Designing a minibinder for a Leifsonia DUF1834 family protein

Target sequence: MSDITAIERRFVHWSDRDLPSIRAGLAEAVVAELAEESGDDARWYGGGTAALDVTNVEDGKLVRRNAKSVRREKYRGVVHVALARRNAQPFDAEKLDRVVLVLLAEASSGFDVDLERGIASVEGHASLDRVWDVSVPELNDLMPDHDPETEGNIRNVLFTFEQLAPYQVWPRDRAARAATAE

Starting binder: MEEEFEVTYSLEVNFSDDPNPSSFSQISEVPAGTSLSEILRKIIRLFRASNASRFSFRLRRIYRRR

Predicted complex (target, then binder):
Amino acid sequence: MSDITAIERRFVHWSDRDLPSIRAGLAEAVVAELAEESGDDARWYGGGTAALDVTNVEDGKLVRRNAKSVRREKYRGVVHVALARRNAQPFDAEKLDRVVLVLLAEASSGFDVDLERGIASVEGHASLDRVWDVSVPELNDLMPDHDPETEGNIRNVLFTFEQLAPYQVWPRDRAARAATAE
Amino acid sequence: MEEEFEVTYSLEVNFSDDPNPSSFSQISEVPAGTSLSEILRKIIRLFRASNASRFSFRLRRIYRRR
């Protein structure tokens, strides 16, 4: 009895409550792999640093990236970015060079317990839709002015797909990918 | 509680152009003790090696009594 309750507490809400951490981790993994393609010495910090997730060296210069998991707004066809910003300040270009926005589409999840075998499992689904890689100055220029008196410490920012289109790095041209795989 | 259970992961993927895939293939066993970050990076690396425009995955976190 107690063992099953402990399993259930560990498994609770893989679909709804574990997915945010899976989404964040996937966004970081995508950025880490893209950083290996775009430069040298890619390093993934694994979420231990508040604003810095991935670095690499491009053209001899260190590039510091933050990965953000983002979502499609259901009714407006826009990209929704939830930013936890103290005092709603712009991104700090002294600490961060680029922000990478990773749009994931999610399918479903499930939970299963086989008490006789002592096995519990939880399943999560996701798929990659789009990735945009934006410099901090450009992203700050796209963001509307923030009024902290009316919007508080968490800022939800909406971008159109057209605004982000110049920064898209995924999907890539499939013909170009096939040529480089040679 | 961690002492009573071994945690492993099972990973299945679909790399294709299909936005609504109906089937998934098991890619490999994931060794015990592999972190979630390492698993997620493996998914993306496998995707890089494919010629697909989309990926989907199913990741199972499995708890087994020791």

The site combines target helices, bearing Trp14, Leu26, Val30 and Glu33, with an exposed strand edge from Gly118 to Leu128. The binder lays its helix against the former and pairs its third strand with the latter. All structures and binding outcomes here are computed, not measured. Each variant is compared with the baseline, the best design so far, and every replacement is in the binder.

Variant 1. Isoleucine goes in place of Ser37, tyrosine in place of Ser56 and arginine in place of Leu59. Ser37 and Leu59 rest on target Trp44 and Trp14 respectively, while Ser56 grazes the target strand. Is a colleague right to expect poorer binding? Prediction: yes, it is poorer. No reliable pose emerges. A charge may suit Leu59's hydrophobic spot badly, but the three effects cannot be separated.

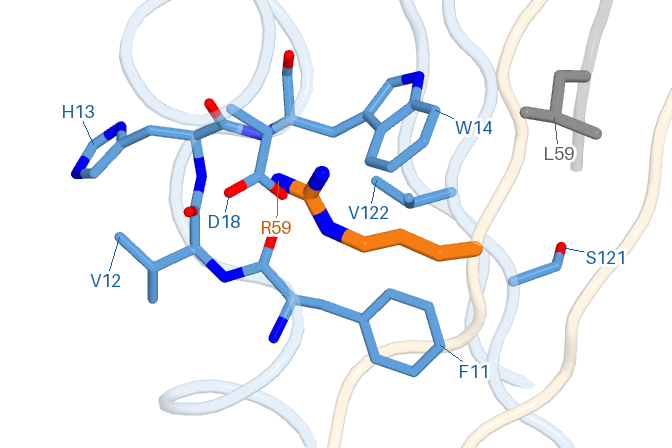
Arginine in place of Leu59, overlaid on the earlier pose near target Trp14 and Asp18, with the old side chain gray, the new orange and target residues blue. In every panel, a dashed line is a polar contact in that particular model; only those that persist from model to model count as bonds in the text.

Variant 2. Tyrosine goes in place of Arg54, a strand residue that brushes target Ser127 and Leu128. Would this hurt binding? Prediction: no, it helps greatly. The ring lies against target His125 and Ser127, probably offering a broader packing surface, and the binder shifts position. This becomes the baseline.

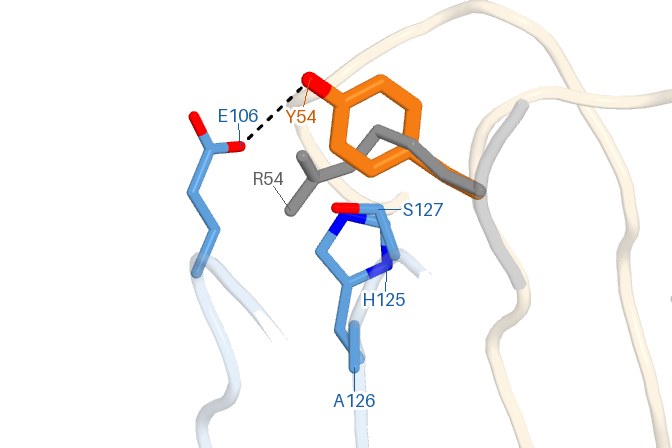
Tyrosine in place of Arg54 near target His125 and Ser127, with the old binder overlaid on the new pose.

Variant 3. Tryptophan goes in place of Arg58, which forms a salt bridge from the strand to target Glu123. Does this weaken the interaction? Prediction: yes, severely. Tryptophan hardly reaches the target, so a charge pair seems to be lost with little packing in return.

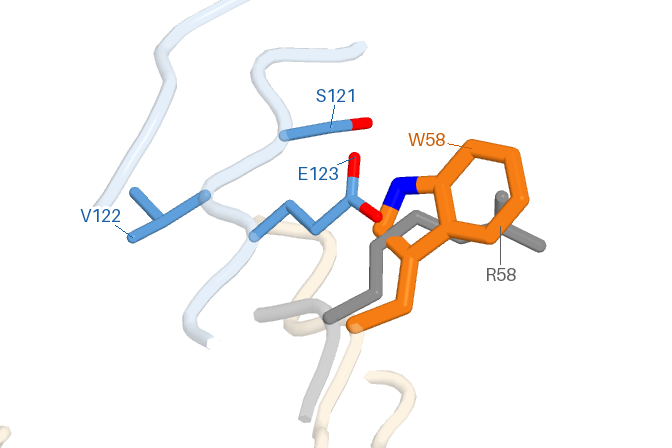
Tryptophan in place of Arg58 beside target Ser121, Val122 and Glu123.

Variant 4. Proline goes in place of Ser22, a loop residue without lasting target contact. How does this fare? Prediction: it fares worse. Proline makes no lasting contact either, so the contacts offer no explanation.

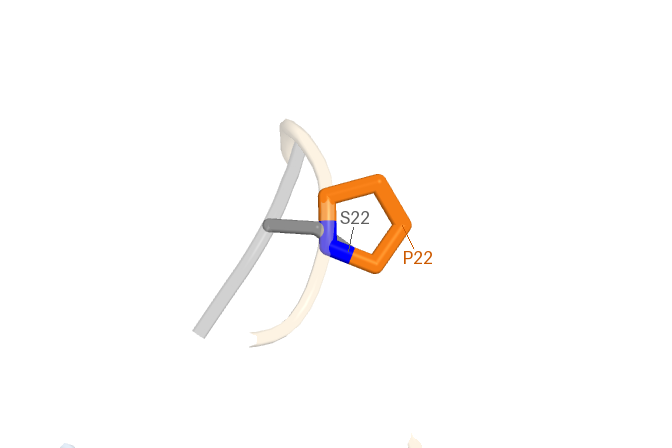
Proline in place of Ser22, with no target residue close enough to draw.

Variant 5. Valine goes in place of Ile44, tyrosine in place of Phe55 and glutamate in place of Arg60. Ile44 touches target Leu26, Ala29 and Val30; Phe55 touches target Leu26, Leu104 and Ala126; Arg60 touches target Ile119 and Ser121. Is this a step backward? Prediction: yes, a large one. The complex has no dependable pose. Lost bulk, a hydroxyl among hydrophobic groups and a reversed charge could each contribute.

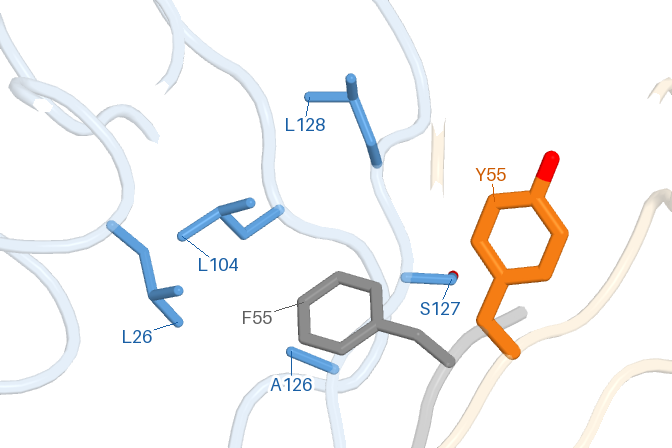
Tyrosine in place of Phe55 near target Leu26, Leu104 and Leu128.

Variant 6. Phenylalanine goes in place of Arg48, asparagine in place of Ser53 and arginine in place of Tyr54. The helix residue Arg48 forms a salt bridge with target Glu37, Ser53 skims the target strand, and Tyr54 lies on target His125 and Ser127. Is binding increased, decreased or unchanged? Prediction: increased. Phe48 nestles among target Val30, Glu33, Leu34, Leu128 and Trp170. Asn53 makes a backbone hydrogen bond with target Leu128, and the restored Arg54 pairs with target Glu106. Covering hydrophobic surface plausibly helps, though the credit is shared. All three carry forward.

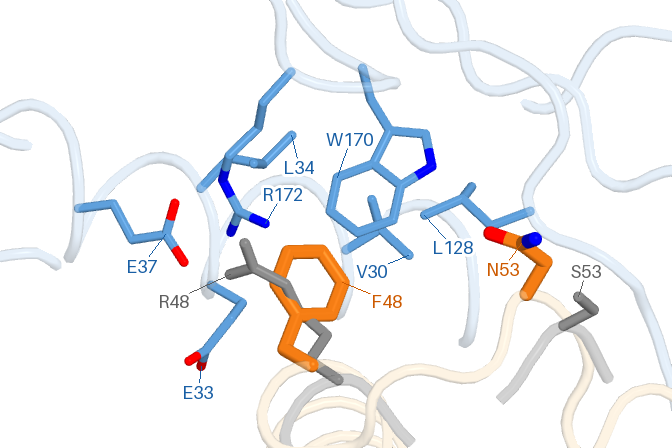
Phenylalanine in place of Arg48 and asparagine in place of Ser53, near target Leu34, Leu128 and Trp170.

Variant 7. Tyrosine goes in place of Phe5, threonine in place of Ser35 and lysine in place of Ser37. Of these, only Ser37 steadily touches the target, at Trp44. Would a colleague be right to expect weaker binding? Prediction: yes, it is weaker. Tyr5 reaches target Ile7 and Lys37 hydrogen-bonds to the target Trp44 backbone, but binder Phe55 leaves target Leu104. The added contacts apparently do not compensate.

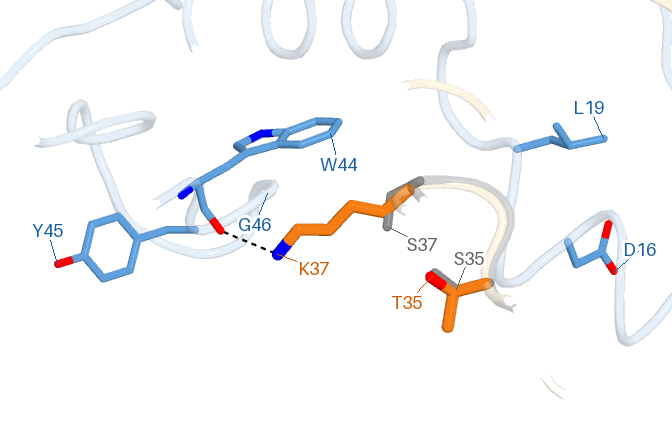
Lysine in place of Ser37 and threonine in place of Ser35, near target Trp44 and Tyr45.

Variant 8. Threonine goes in place of both Ser35 and Ile62, and valine in place of Ile43. Only Ile62, on the strand, holds a target contact, with Ile119. Would this harm binding? Prediction: yes, it does. Thr62 only grazes that residue, perhaps because it is smaller and more polar, though the other replacements may matter too.

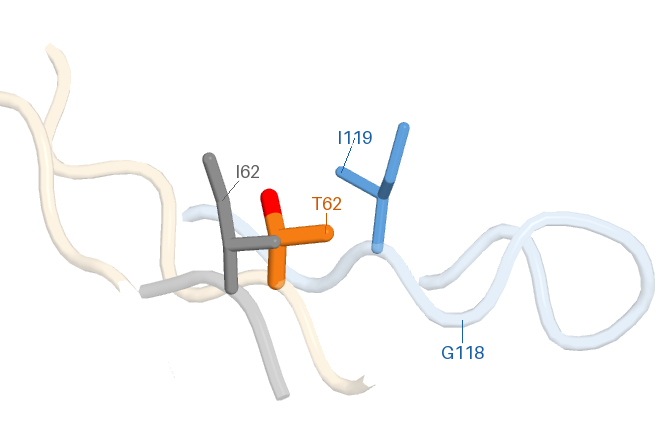
Threonine in place of Ile62 beside target Gly118 and Ile119.

Variant 9. Glutamine goes in place of Asn53, whose backbone bonds to target Leu128. Does the interaction loosen? Prediction: yes, it loosens. The bond survives, leaving the result unexplained by contacts.

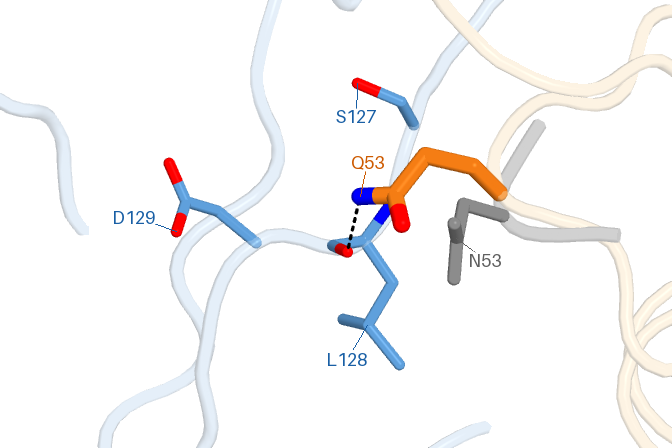
Glutamine in place of Asn53 beside target Ser127, Leu128 and Asp129.

Variant 10. Aspartate goes in place of Pro19, lysine in place of Ser37 and threonine in place of Ile62. Pro19 has no lasting contact, Ser37 touches target Trp44, and Ile62 touches target Ile119. How does this compare? Prediction: it does worse. Lys37 bonds to the backbone of target Trp44 and Tyr45, but Thr62 packs poorly and binder Arg41 loses its salt bridge to target Glu33. These losses may outweigh the gain.

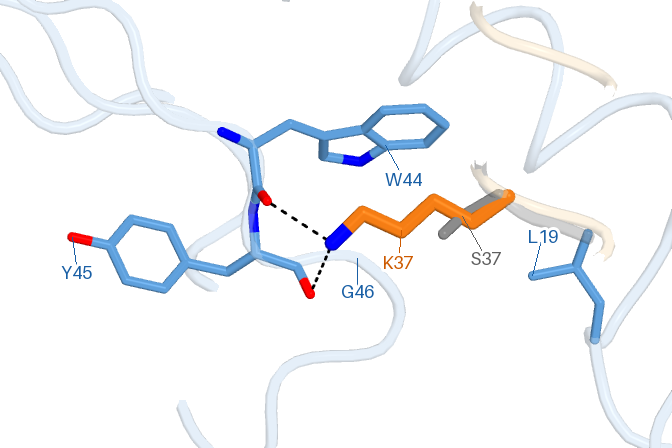
Lysine in place of Ser37 near target Trp44, Tyr45 and Gly46.

Variant 11. Glutamate goes in place of Arg60, which leans on target Ile119. Is this a setback? Prediction: yes, binding worsens. The contact persists, but binder Arg61 now sits near the like charge of target Arg10. Adding negative charge may also be unfavorable against this acidic target.

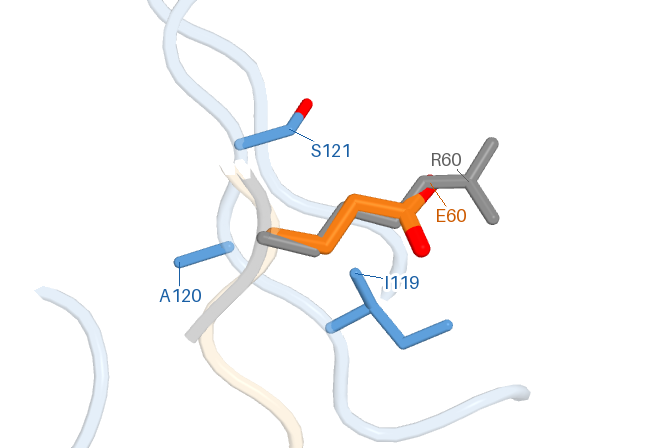
Glutamate in place of Arg60 beside target Ile119, Ala120 and Ser121.

Variant 12. Phenylalanine goes in place of Leu40, and isoleucine in place of both Phe57 and Leu59. Leu40 touches target Gly25 and Leu26, Phe57 lies along target Val122 to Gly124, and Leu59 touches target Trp14. Does binding rise, fall or hold? Prediction: it rises. Phe40 and Ile59 both reach target Ile22, and Ile57 meets target Leu26. The strand pairing slides by two residues, back to its starting alignment, and binder Phe47 gains target Trp170. Isoleucine favors strands, and the three side chains probably fit this hydrophobic surface better as a set. This is the new baseline.

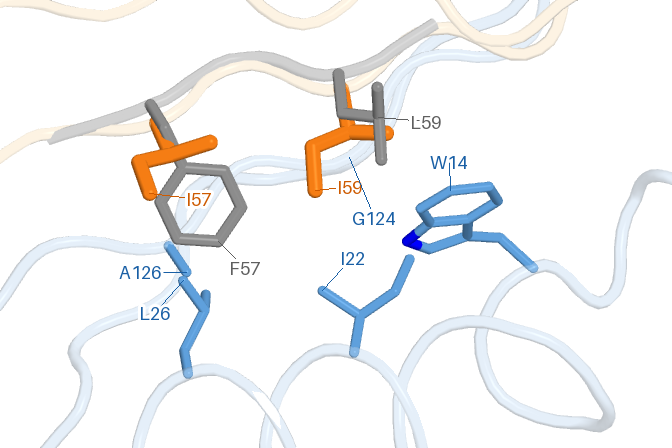
Isoleucine in place of Phe57 and Leu59 near target Trp14, Ile22 and Leu26, with the old binder overlaid on the new pose.

Variant 13. Tyrosine goes in place of Phe5, lysine in place of Ser37 and glutamate in place of Arg60. Phe5 now rests on target Asp3, Ile4 and Ile7, Ser37 on target Trp44, and Arg60 on target Glu123. A colleague expects poorer binding; do you agree? Prediction: it is much poorer. Lys37 gains a salt bridge to target Glu28, but Tyr5 barely meets the target and Glu60 trades target Glu123 for Ser121. Lost packing and charge repulsion are plausible causes.

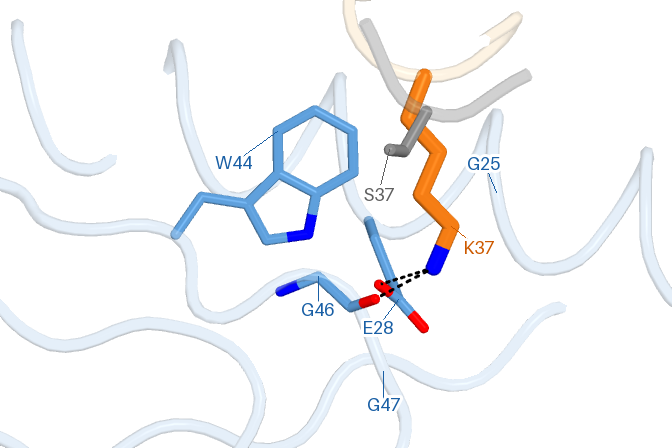
Lysine in place of Ser37 near target Glu28, Trp44 and Gly46.

Variant 14. Tyrosine goes in place of Phe5, threonine in place of Ser35 and phenylalanine in place of Ile57. Phe5 covers target Asp3, Ile4 and Ile7, Ser35 has no steady partner, and Ile57 touches target Leu26. Would this hurt? Prediction: yes, badly. Tyr5 keeps only glancing contact, the strand pairing slips, and binder Phe47 and Asn53 lose target Trp170. The larger ring at 57 may fit poorly beside Phe40, though it is not tested alone.

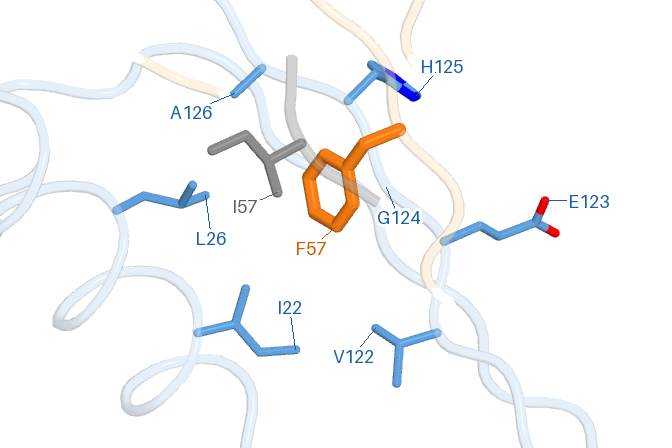
Phenylalanine in place of Ile57 near target Leu26, Glu123 and Gly124.

Variant 15. Histidine goes in place of Phe24, leucine in place of Phe48 and valine in place of Ile57. Phe24 touches target His125; Phe48 touches target Glu33, Leu34, Glu37 and Trp170; Ile57 touches target Leu26. Does this weaken the interaction? Prediction: yes, greatly. His24 loses contact, Leu48 keeps only target Leu34 and Trp170, and Val57 retains just its backbone bond. Thinner packing at all three positions is the likely reason.

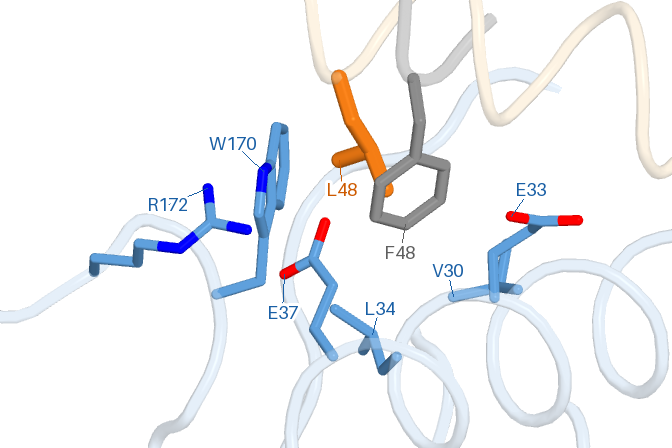
Leucine in place of Phe48 near target Leu34, Glu37 and Trp170.

Variant 16. Threonine goes in place of Ile62, which now only brushes target Ile119 to Ser121. How does this fare? Prediction: it fares worse. Its own contacts hardly change, but binder Ser37 loses target Trp44 and binder Phe40 loses target Gly25. The effect may be indirect, with isoleucine helping to support the binder's fold.

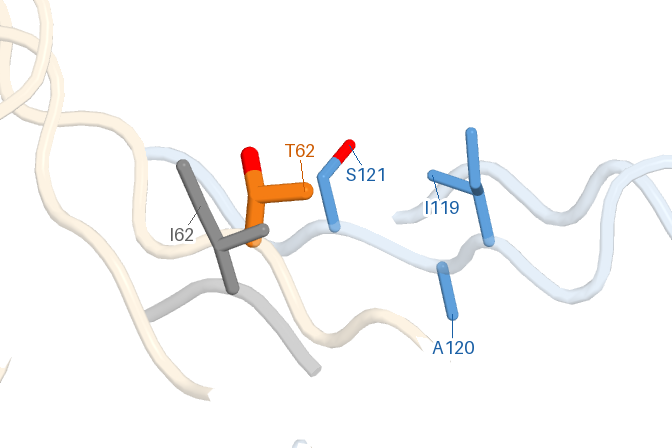
Threonine in place of Ile62 beside target Ile119, Ala120 and Ser121.

The best design is variant 12, which has a confidently modelled interface and is predicted to bind far better than the start. It differs by Phe40, Phe48, Asn53, Ile57 and Ile59.

Final binder: MEEEFEVTYSLEVNFSDDPNPSSFSQISEVPAGTSLSEIFRKIIRLFFASNANRFSIRIRRIYRRR

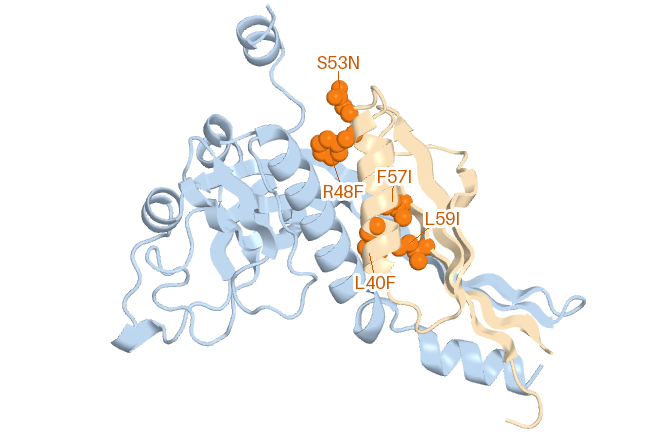
The final complex, with the target pale blue, the binder pale orange and side chains that differ from the start as orange spheres.

For this target, the predictions favor a binder strand paired along the target's Gly118 to Leu128 edge, backed by hydrophobic packing. On that strand, Phe55 covers target Val30, Leu104 and Leu128, while isoleucines at 57 and 59 meet target Leu26, Trp14 and Ile22. On the binder's helix, Phe40 and Ile44 cover the target helix from Ile22 to Glu33, and aromatic rings at 47 and 48 reach target Trp170. Several of these preferences rest on grouped replacements.

Arginines at binder positions 45, 58, 60 and 65 suit the acidic target residues Glu33, Glu36, Glu123 and Asp3. The predictions disfavor tryptophan at 58, glutamate at 60, threonine at 62, proline at 22 and glutamine at 53, each tested alone. Less certainly, they argue against tyrosine at 5, lysine at 37 and shrinking the hydrophobic side chains at the interface.